# Mutating a minibinder against an ErfK/YbiS/YcfS/YnhG family protein

The target was an ErfK/YbiS/YcfS/YnhG family protein from Bacillota, or possibly one domain of it.

Target sequence: MTRIEINRLMKKLTFYHQGQYYKTYPIAIGKPDTPTPLGEFSVYEKNPRPHQMLGTRWMAFTYQRHGIHGTFNPWTIGTAATAGCVRMYNEDVEELFPLTPIGTPVIIFEKEEKVKIPEHIGKEVYQVRPGDTVETIARRFRITPEQLIHFNKIKFPKYLHPGKLLVIPKFE

The starting minibinder, 82 residues long: DDELRRIYERALRVFEALRERLRDRPEVAAIYAELVPFLRRLLESGDYSAAKRAEFDAFFDRLAAIGFTERAVASDDFPPLQ

This is the structural model for those sequences.
Amino acid sequence: MTRIEINRLMKKLTFYHQGQYYKTYPIAIGKPDTPTPLGEFSVYEKNPRPHQMLGTRWMAFTYQRHGIHGTFNPWTIGTAATAGCVRMYNEDVEELFPLTPIGTPVIIFEKEEKVKIPEHIGKEVYQVRPGDTVETIARRFRITPEQLIHFNKIKFPKYLHPGKLLVIPKFE
Amino acid sequence: DDELRRIYERALRVFEALRERLRDRPEVAAIYAELVPFLRRLLESGDYSAAKRAEFDAFFDRLAAIGFTERAVASDDFPPLQ
């Protein structure tokens, strides 16, 4: 049961390969006035070399021209920035593309998710505000920037977007 | 890390190649004609600041304002980079 699940509220794409959890990717979604549609869809068209405005890969899932694709603006990942498409880092969509045959279900929903920390007692979730940096947040919560980056798997620490949810680890 | 430099280098290579394929879309071609030199100067200067990222994003806002969005290009016969 290969499928793509998109949590539009959390701005995450989770891929299941042959019925097993494979990976969760950060994504950008549609702006409020051009929202990414909720519902159940299928990948019906794939292009390994799309128009380069779409980054490096394209996978269509509506006849209204919504798709999952790459980007040259990776600092927008994690935000509501698109005209309705699902934007991924080029590296991430390049990984996903060969694993996603035509007909793969694309299920788009909104669900508030609390991050579980299986090895640590840190339970605090912080939403990034305008003007925050990894450094200012780390200082506020008395951790190092490296700890915050590592625990949240922040790929572009210099481009932390307002609205992103971060788990604040606590070390005993 | 040179991650931003690699992003802009790939973008320059891509948009430079596409510029010559857009003669049927002069409004889009005009924006790309500004975008390509912008990327060259950006890479030469090494100025990867937030201000320069905002300037880069503004080119895509200009494209969206004339209807040249991700969804529009997905359906068009824009040839992929070879």
């Amino acid at each position: 049961m290969t499928r793509i699940e998109i949590n539009r509220l959390m701005k995450k794409l989770t891929f299941y390969h042959q019925g097993q959890y494979y990976k969760t990717y950060p994504i950008a979604i549609g702006k409020p006035d051009t929202p990414t549609p909720l519902g159940e869809f299928s990948v019906y068209e794939k292009n390994p070399r799309p128009h380069q405005m779409l980054g490096t890969r394209w996978m269509a899932f509506t006849y209204q021209r919504h798709g999952i694709h790459g980007t040259f603006n990776p600092w927008t990942i994690g935000t509501a920035a698109t005209a309705g498409c699902v934007r991924m880092y080029n590296e991430d969509v390049e990984e996903l593309f060969p694993l996603t045959p035509i007909g793969t279900p694309v299920i788009i929903f909104e669900k508030e998710e609390k991050v579980k920390i299986p090895e640590h007692i840190g339970k605090e979730v912080y939403q990034v505000r305008p003007g925050d940096t990894v450094e200012t947040i780390a200082r506020r919560f008395r951790i190092t920037p490296e700890q915050l980056i590592h625990f949240n798997k922040i790929k572009f620490p210099k481009y932390l977007h307002p609205g992103k949810l971060l788990v604040i680890p606590k070390f005993e | 890390d040179d991650e931003l430099r690699r992003i802009y280098e790939r973008a320059l290579r891509v948009f430079e190649a596409l510029r010559e394929r857009l003669r049927d879309r002069p409004e889009v071609a005009a924006i790309y004609a500004e975008l390509v030199p912008f990327l060259r100067r950006l890479l030469e200067s090494g100025d990867y600041s937030a201000a320069k990222r905002a300037e880069f994003d503004a080119f895509f806002d200009r494209l969206a304002a004339i209807g040249f969005t991700e969804r529009a290009v997905a359906s068009d016969d824009f040839p992929p980079l070879q």

The site consisted largely of loops. Binder helices 1 and 3 lay against the target stretch from F72 to W75, while helix 4 and its flanking loops met target H51 to L54, Q64 to H66, and R87. All structures and binding effects here were computed; none of these binders was made or assayed.

## I7->F, Y32->I and L81->P

This variant was predicted to be strongly deleterious relative to the starting design. Binder I7 had rested on target P74 and F156, binder L81 on target Q52, and binder Y32 had only grazed target H51. The variant could not be placed reliably on the target, so no new contacts explained the loss.

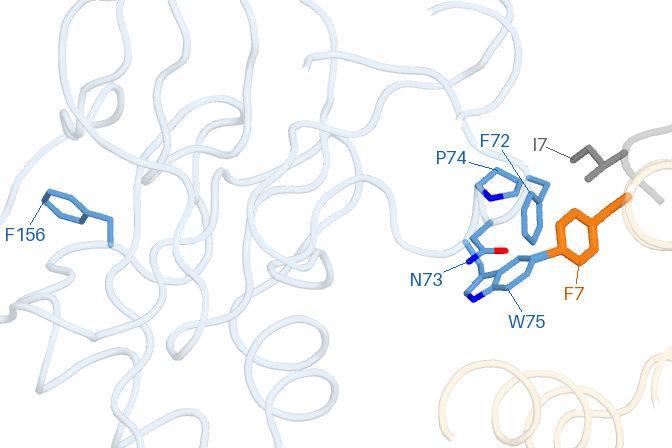
I7->F near target F72, P74, W75 and F156, with the old side chain gray, the new one orange and target residues blue. These views use one predicted model apiece and draw its polar contacts as dashes; some don't hold up in repeat predictions, and the text doesn't count them.

## L4->K, E70->K and S75->A

The prediction was again strongly deleterious. Binder L4 had touched target W75 and Y159, binder S75 had met target R65, and binder E70 had formed a salt bridge with target R87. No trustworthy pose emerged. Putting a positive lysine near that arginine was a plausible cause, though the other mutations could have contributed.

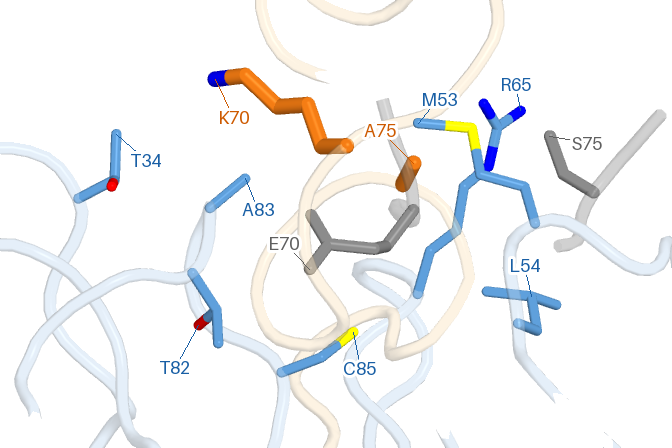
E70->K and S75->A, overlaid on the earlier pose, near target L54, R65 and A83.

## E70->D

Shortening this helix 4 acid was predicted to be neutral. Glutamate had reached target R87, L54, H69 and the backbone of A83. Aspartate gave up the salt bridge, but hydrogen-bonded to target H69 and touched C85, apparently an even trade. The starting design remained the current lead.

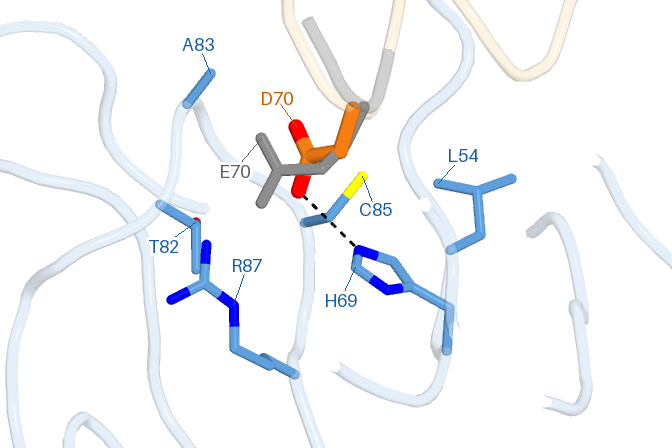
E70->D among target L54, H69, A83, C85 and R87.

## E3->R, Y8->F and F68->Y

Together these mutations were predicted to be beneficial, and the variant became the current lead. In the loop before helix 4, binder Y68 kept a ring against target M53 and added a hydrogen bond to target H51, a natural partner for a hydroxyl. In helix 1, F8 still lay against target W75, while position 3 exchanged contact with target F156 for a salt bridge to E91. The backbone of binder L81 also gained a hydrogen bond to target Q52. No single mutation could be credited.

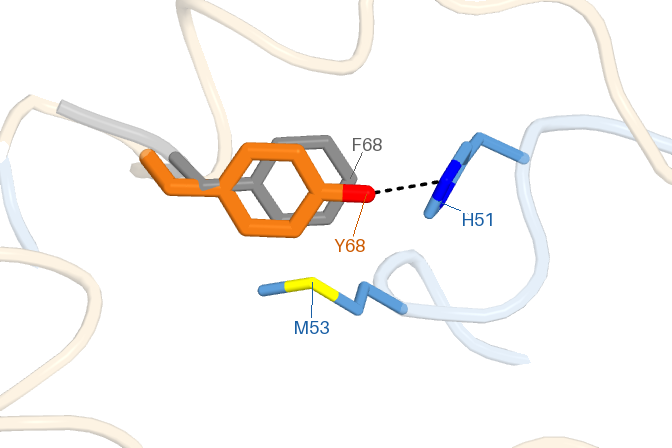
F68->Y beside target H51 and M53.

## R10->E, D57->S and P79->R

Against the new lead, this combination was predicted to be deleterious. Binder D57, in helix 3, had hydrogen-bonded to target N73 and W75; serine held only N73. Binder E10 still touched target F72, and R79 found no lasting partner where proline had brushed target H51. Salt bridges from binder R3 and D61 to target E91 and K31 also vanished, so the cost may have been spread over several polar contacts.

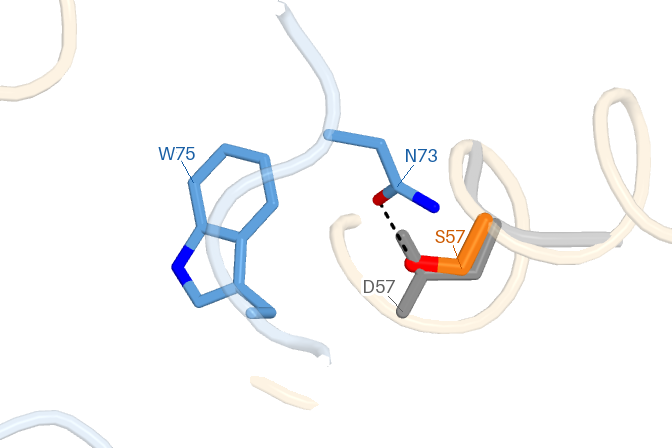
D57->S beside target N73 and W75, with the old binder overlaid on the new pose.

## L18->R, E70->K and L81->H

A strongly deleterious effect was predicted here. Binder L18 had sat at the edge of target H51 and Q52, and binder L81 had held Q52 through both packing and its backbone. The variant's placement was too uncertain to interpret. Its lysine at position 70 again suggested repulsion from target R87, without isolating it.

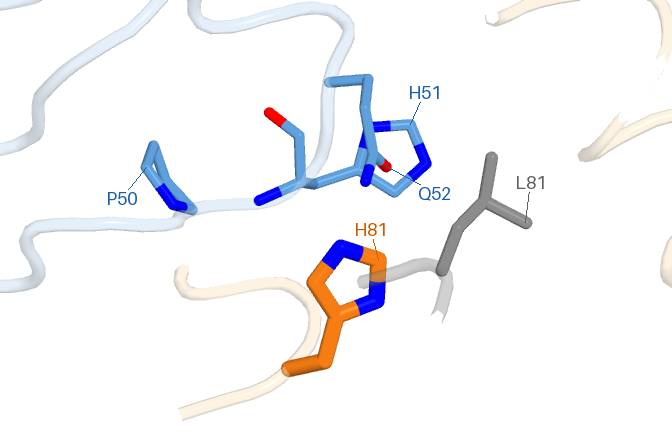
L81->H, overlaid on the earlier pose, near target P50, H51 and Q52.

## F60->V, E70->Y and R71->D

These mutations, too, were predicted to be strongly deleterious. Binder F60 had covered target M53 and N73, while binder R71 had run along target R65 and H66 and hydrogen-bonded to the Q64 backbone. Losing a ring, the acid at 70 and a positive charge at once may have been too much, but there was no dependable pose to check.

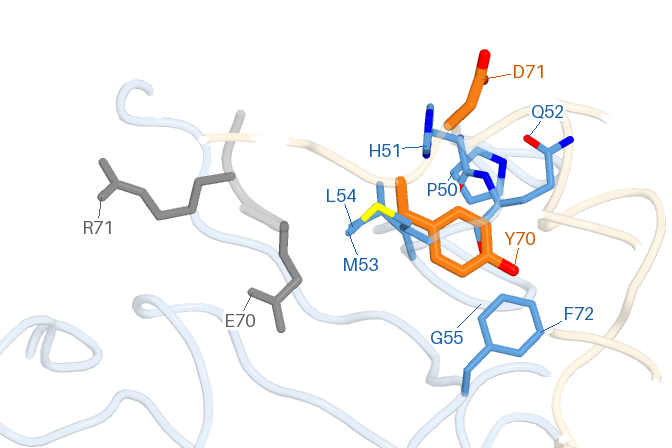
E70->Y and R71->D, overlaid on the earlier pose, near target H51, M53, L54 and F72.

## D57->T

This single mutation was predicted to be beneficial and was carried into the current lead. Threonine kept the hydrogen bonds to target N73 and W75, and its packing moved from W75 to N73. Its hydroxyl and methyl group probably suited a spot that mixes polar groups with nonpolar surface. Serine, which lacks that methyl, had not kept the W75 bond, though it came with other mutations.

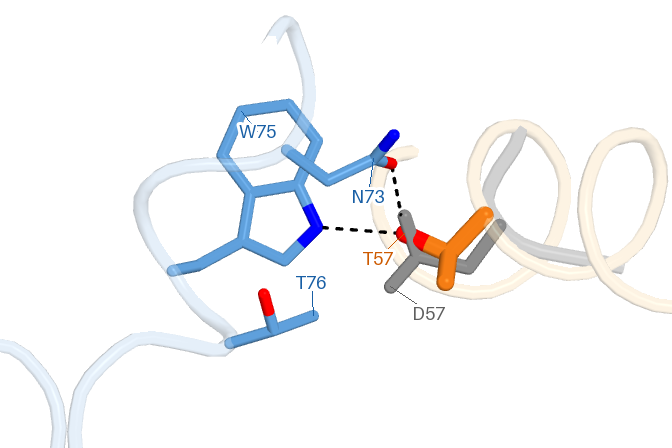
D57->T beside target N73, W75 and T76, with the old binder overlaid on the new pose.

## R3->K, F56->N and L81->A

The predicted effect was strongly deleterious. Binder F56 had nestled against target F72, N73 and W75. Asparagine hydrogen-bonded to N73 and still touched W75 but lost F72, and binder T57 lost its bond to W75. Binder A81 let go of target Q52, and K3 met target Y89, whereas the lead's R3 by now only skimmed target K158 and Y159. The new hydrogen bond seemingly could not repay these losses.

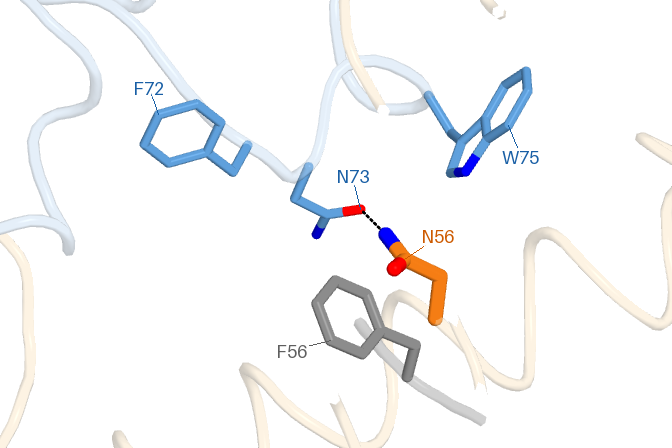
F56->N against target F72, N73 and W75.

## F56->A, R71->A and A74->Y

This set was predicted to be strongly deleterious as well. Binder A56 retained only target W75, and binder A71 had no stable contact. Binder A74 had fitted against target W58 with a backbone hydrogen bond to R65; tyrosine merely leaned on R65. The binder shifted, and its L4 left target W75 and Y159, perhaps because two large side chains were removed while a small one grew.

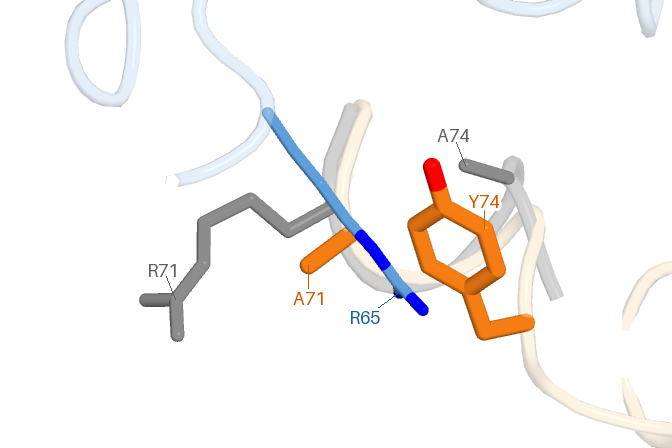
R71->A and A74->Y near target R65, with the old binder overlaid on the new pose.

## F8->A, R53->M and F60->V

Combining these was predicted to be strongly deleterious. Binder F8 and R53 had both pressed on target W75, and binder F60 on target M53 and N73. No reliable arrangement was found, so thinner packing around this patch was only a likely explanation.

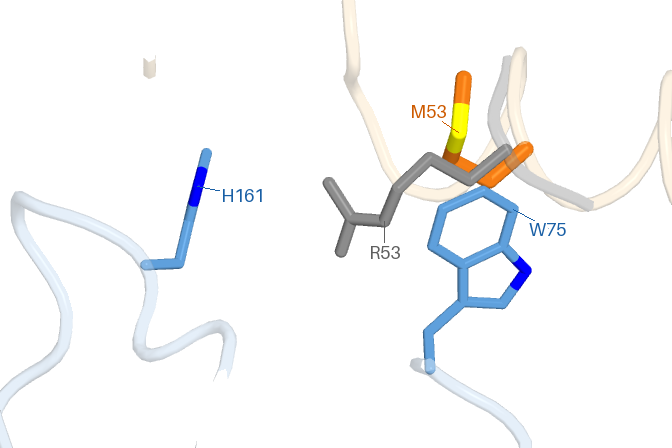
R53->M, overlaid on the earlier pose, near target W75 and H161.

## F78->N

This mutation in the binder's tail was predicted to be deleterious. Both side chains made only glancing contact with target H51, and helix 1 even gained contacts with target K155 and F156. The contacts did not explain the result.

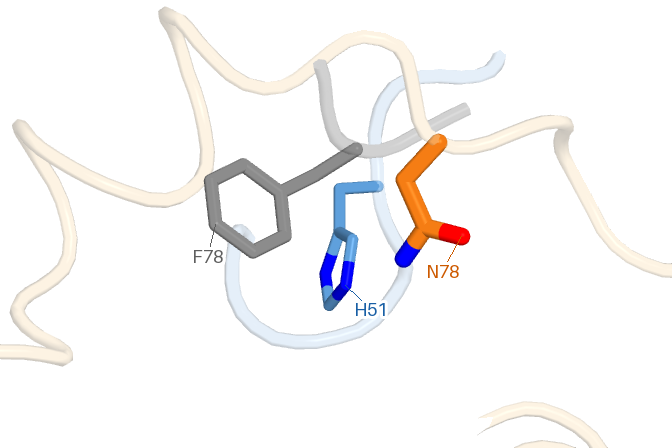
F78->N beside target H51.

## R53->Y

On its own, this helix 3 mutation was predicted to be strongly deleterious. Arginine had lain against target W75, and the tyrosine variant had no well-defined pose. A flexible, positive side chain can sit favorably on a tryptophan ring, which a stiff, neutral one may have failed to reproduce.

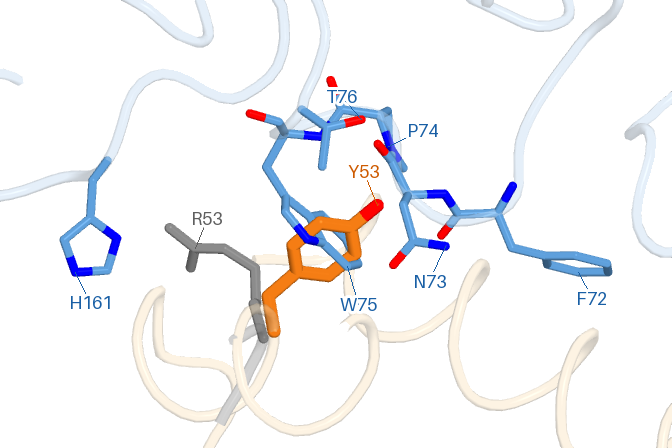
R53->Y, overlaid on the earlier pose, near target N73, W75 and H161.

## R3->Y

Tyrosine here was predicted to be deleterious. It settled on target P74 and F156, where arginine had hardly reached target K158 and Y159. The added packing gave no clue to the loss, a reminder that more contact need not improve predicted binding.

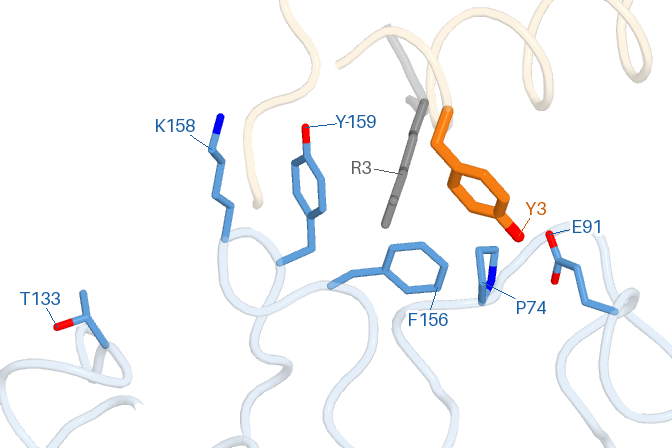
R3->Y near target P74, F156, K158 and Y159.

## L18->Y, R71->W and V73->S

The prediction for this variant was strongly deleterious. Binder Y18 and W71 hydrogen-bonded to the target backbone at P50 and A83, respectively, but arginine's bond to target Q64 was gone, and binder S73 lost valine's contact with target L54. Elsewhere, binder D61 lost its salt bridge to target K31, and binder R10 paired with target E94 while approaching the like-charged target R57. These costs may have outweighed the gains.

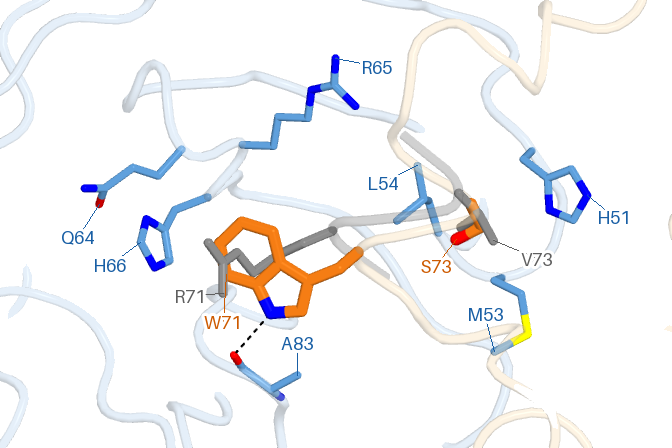
R71->W and V73->S among target M53, L54, Q64, R65 and A83.

## The resulting design

The best design was the D57->T variant, which also carried E3->R, Y8->F and F68->Y. Together, these were predicted to be strongly beneficial relative to the start, with a confidently modelled interface.

Final sequence: DDRLRRIFERALRVFEALRERLRDRPEVAAIYAELVPFLRRLLESGDYSAAKRAEFTAFFDRLAAIGYTERAVASDDFPPLQ

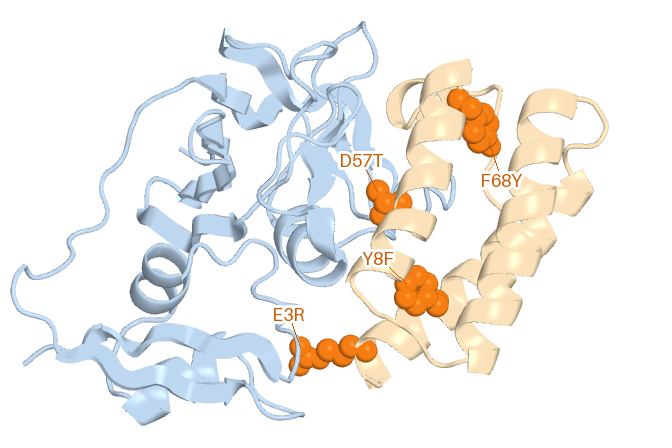
The final complex, with the target pale blue, the binder pale orange and side chains that differ from the start as orange spheres.

## What this target wants from a binder

The predictions favored nonpolar cover over target F72 to W75, supplied by binder L4, F8, F56 and F60, although these were only ever changed in combination. Single mutations gave clearer evidence at this patch: arginine over tyrosine at binder 53, and threonine over aspartate at 57.

Across the rest of the site, the favored design offered Y68 to target H51, a nonpolar V73 to target L54, a small A74 to target W58, and a long R71 to target Q64 through H66. Either acid served at binder 70.

The predictions argued against R3->Y and F78->N, despite the sparse contacts at those positions. With less certainty, because the mutations came in groups, they also argued against lysine or tyrosine at binder 70, replacing R71 or L81, and shrinking the rings at 56 and 60.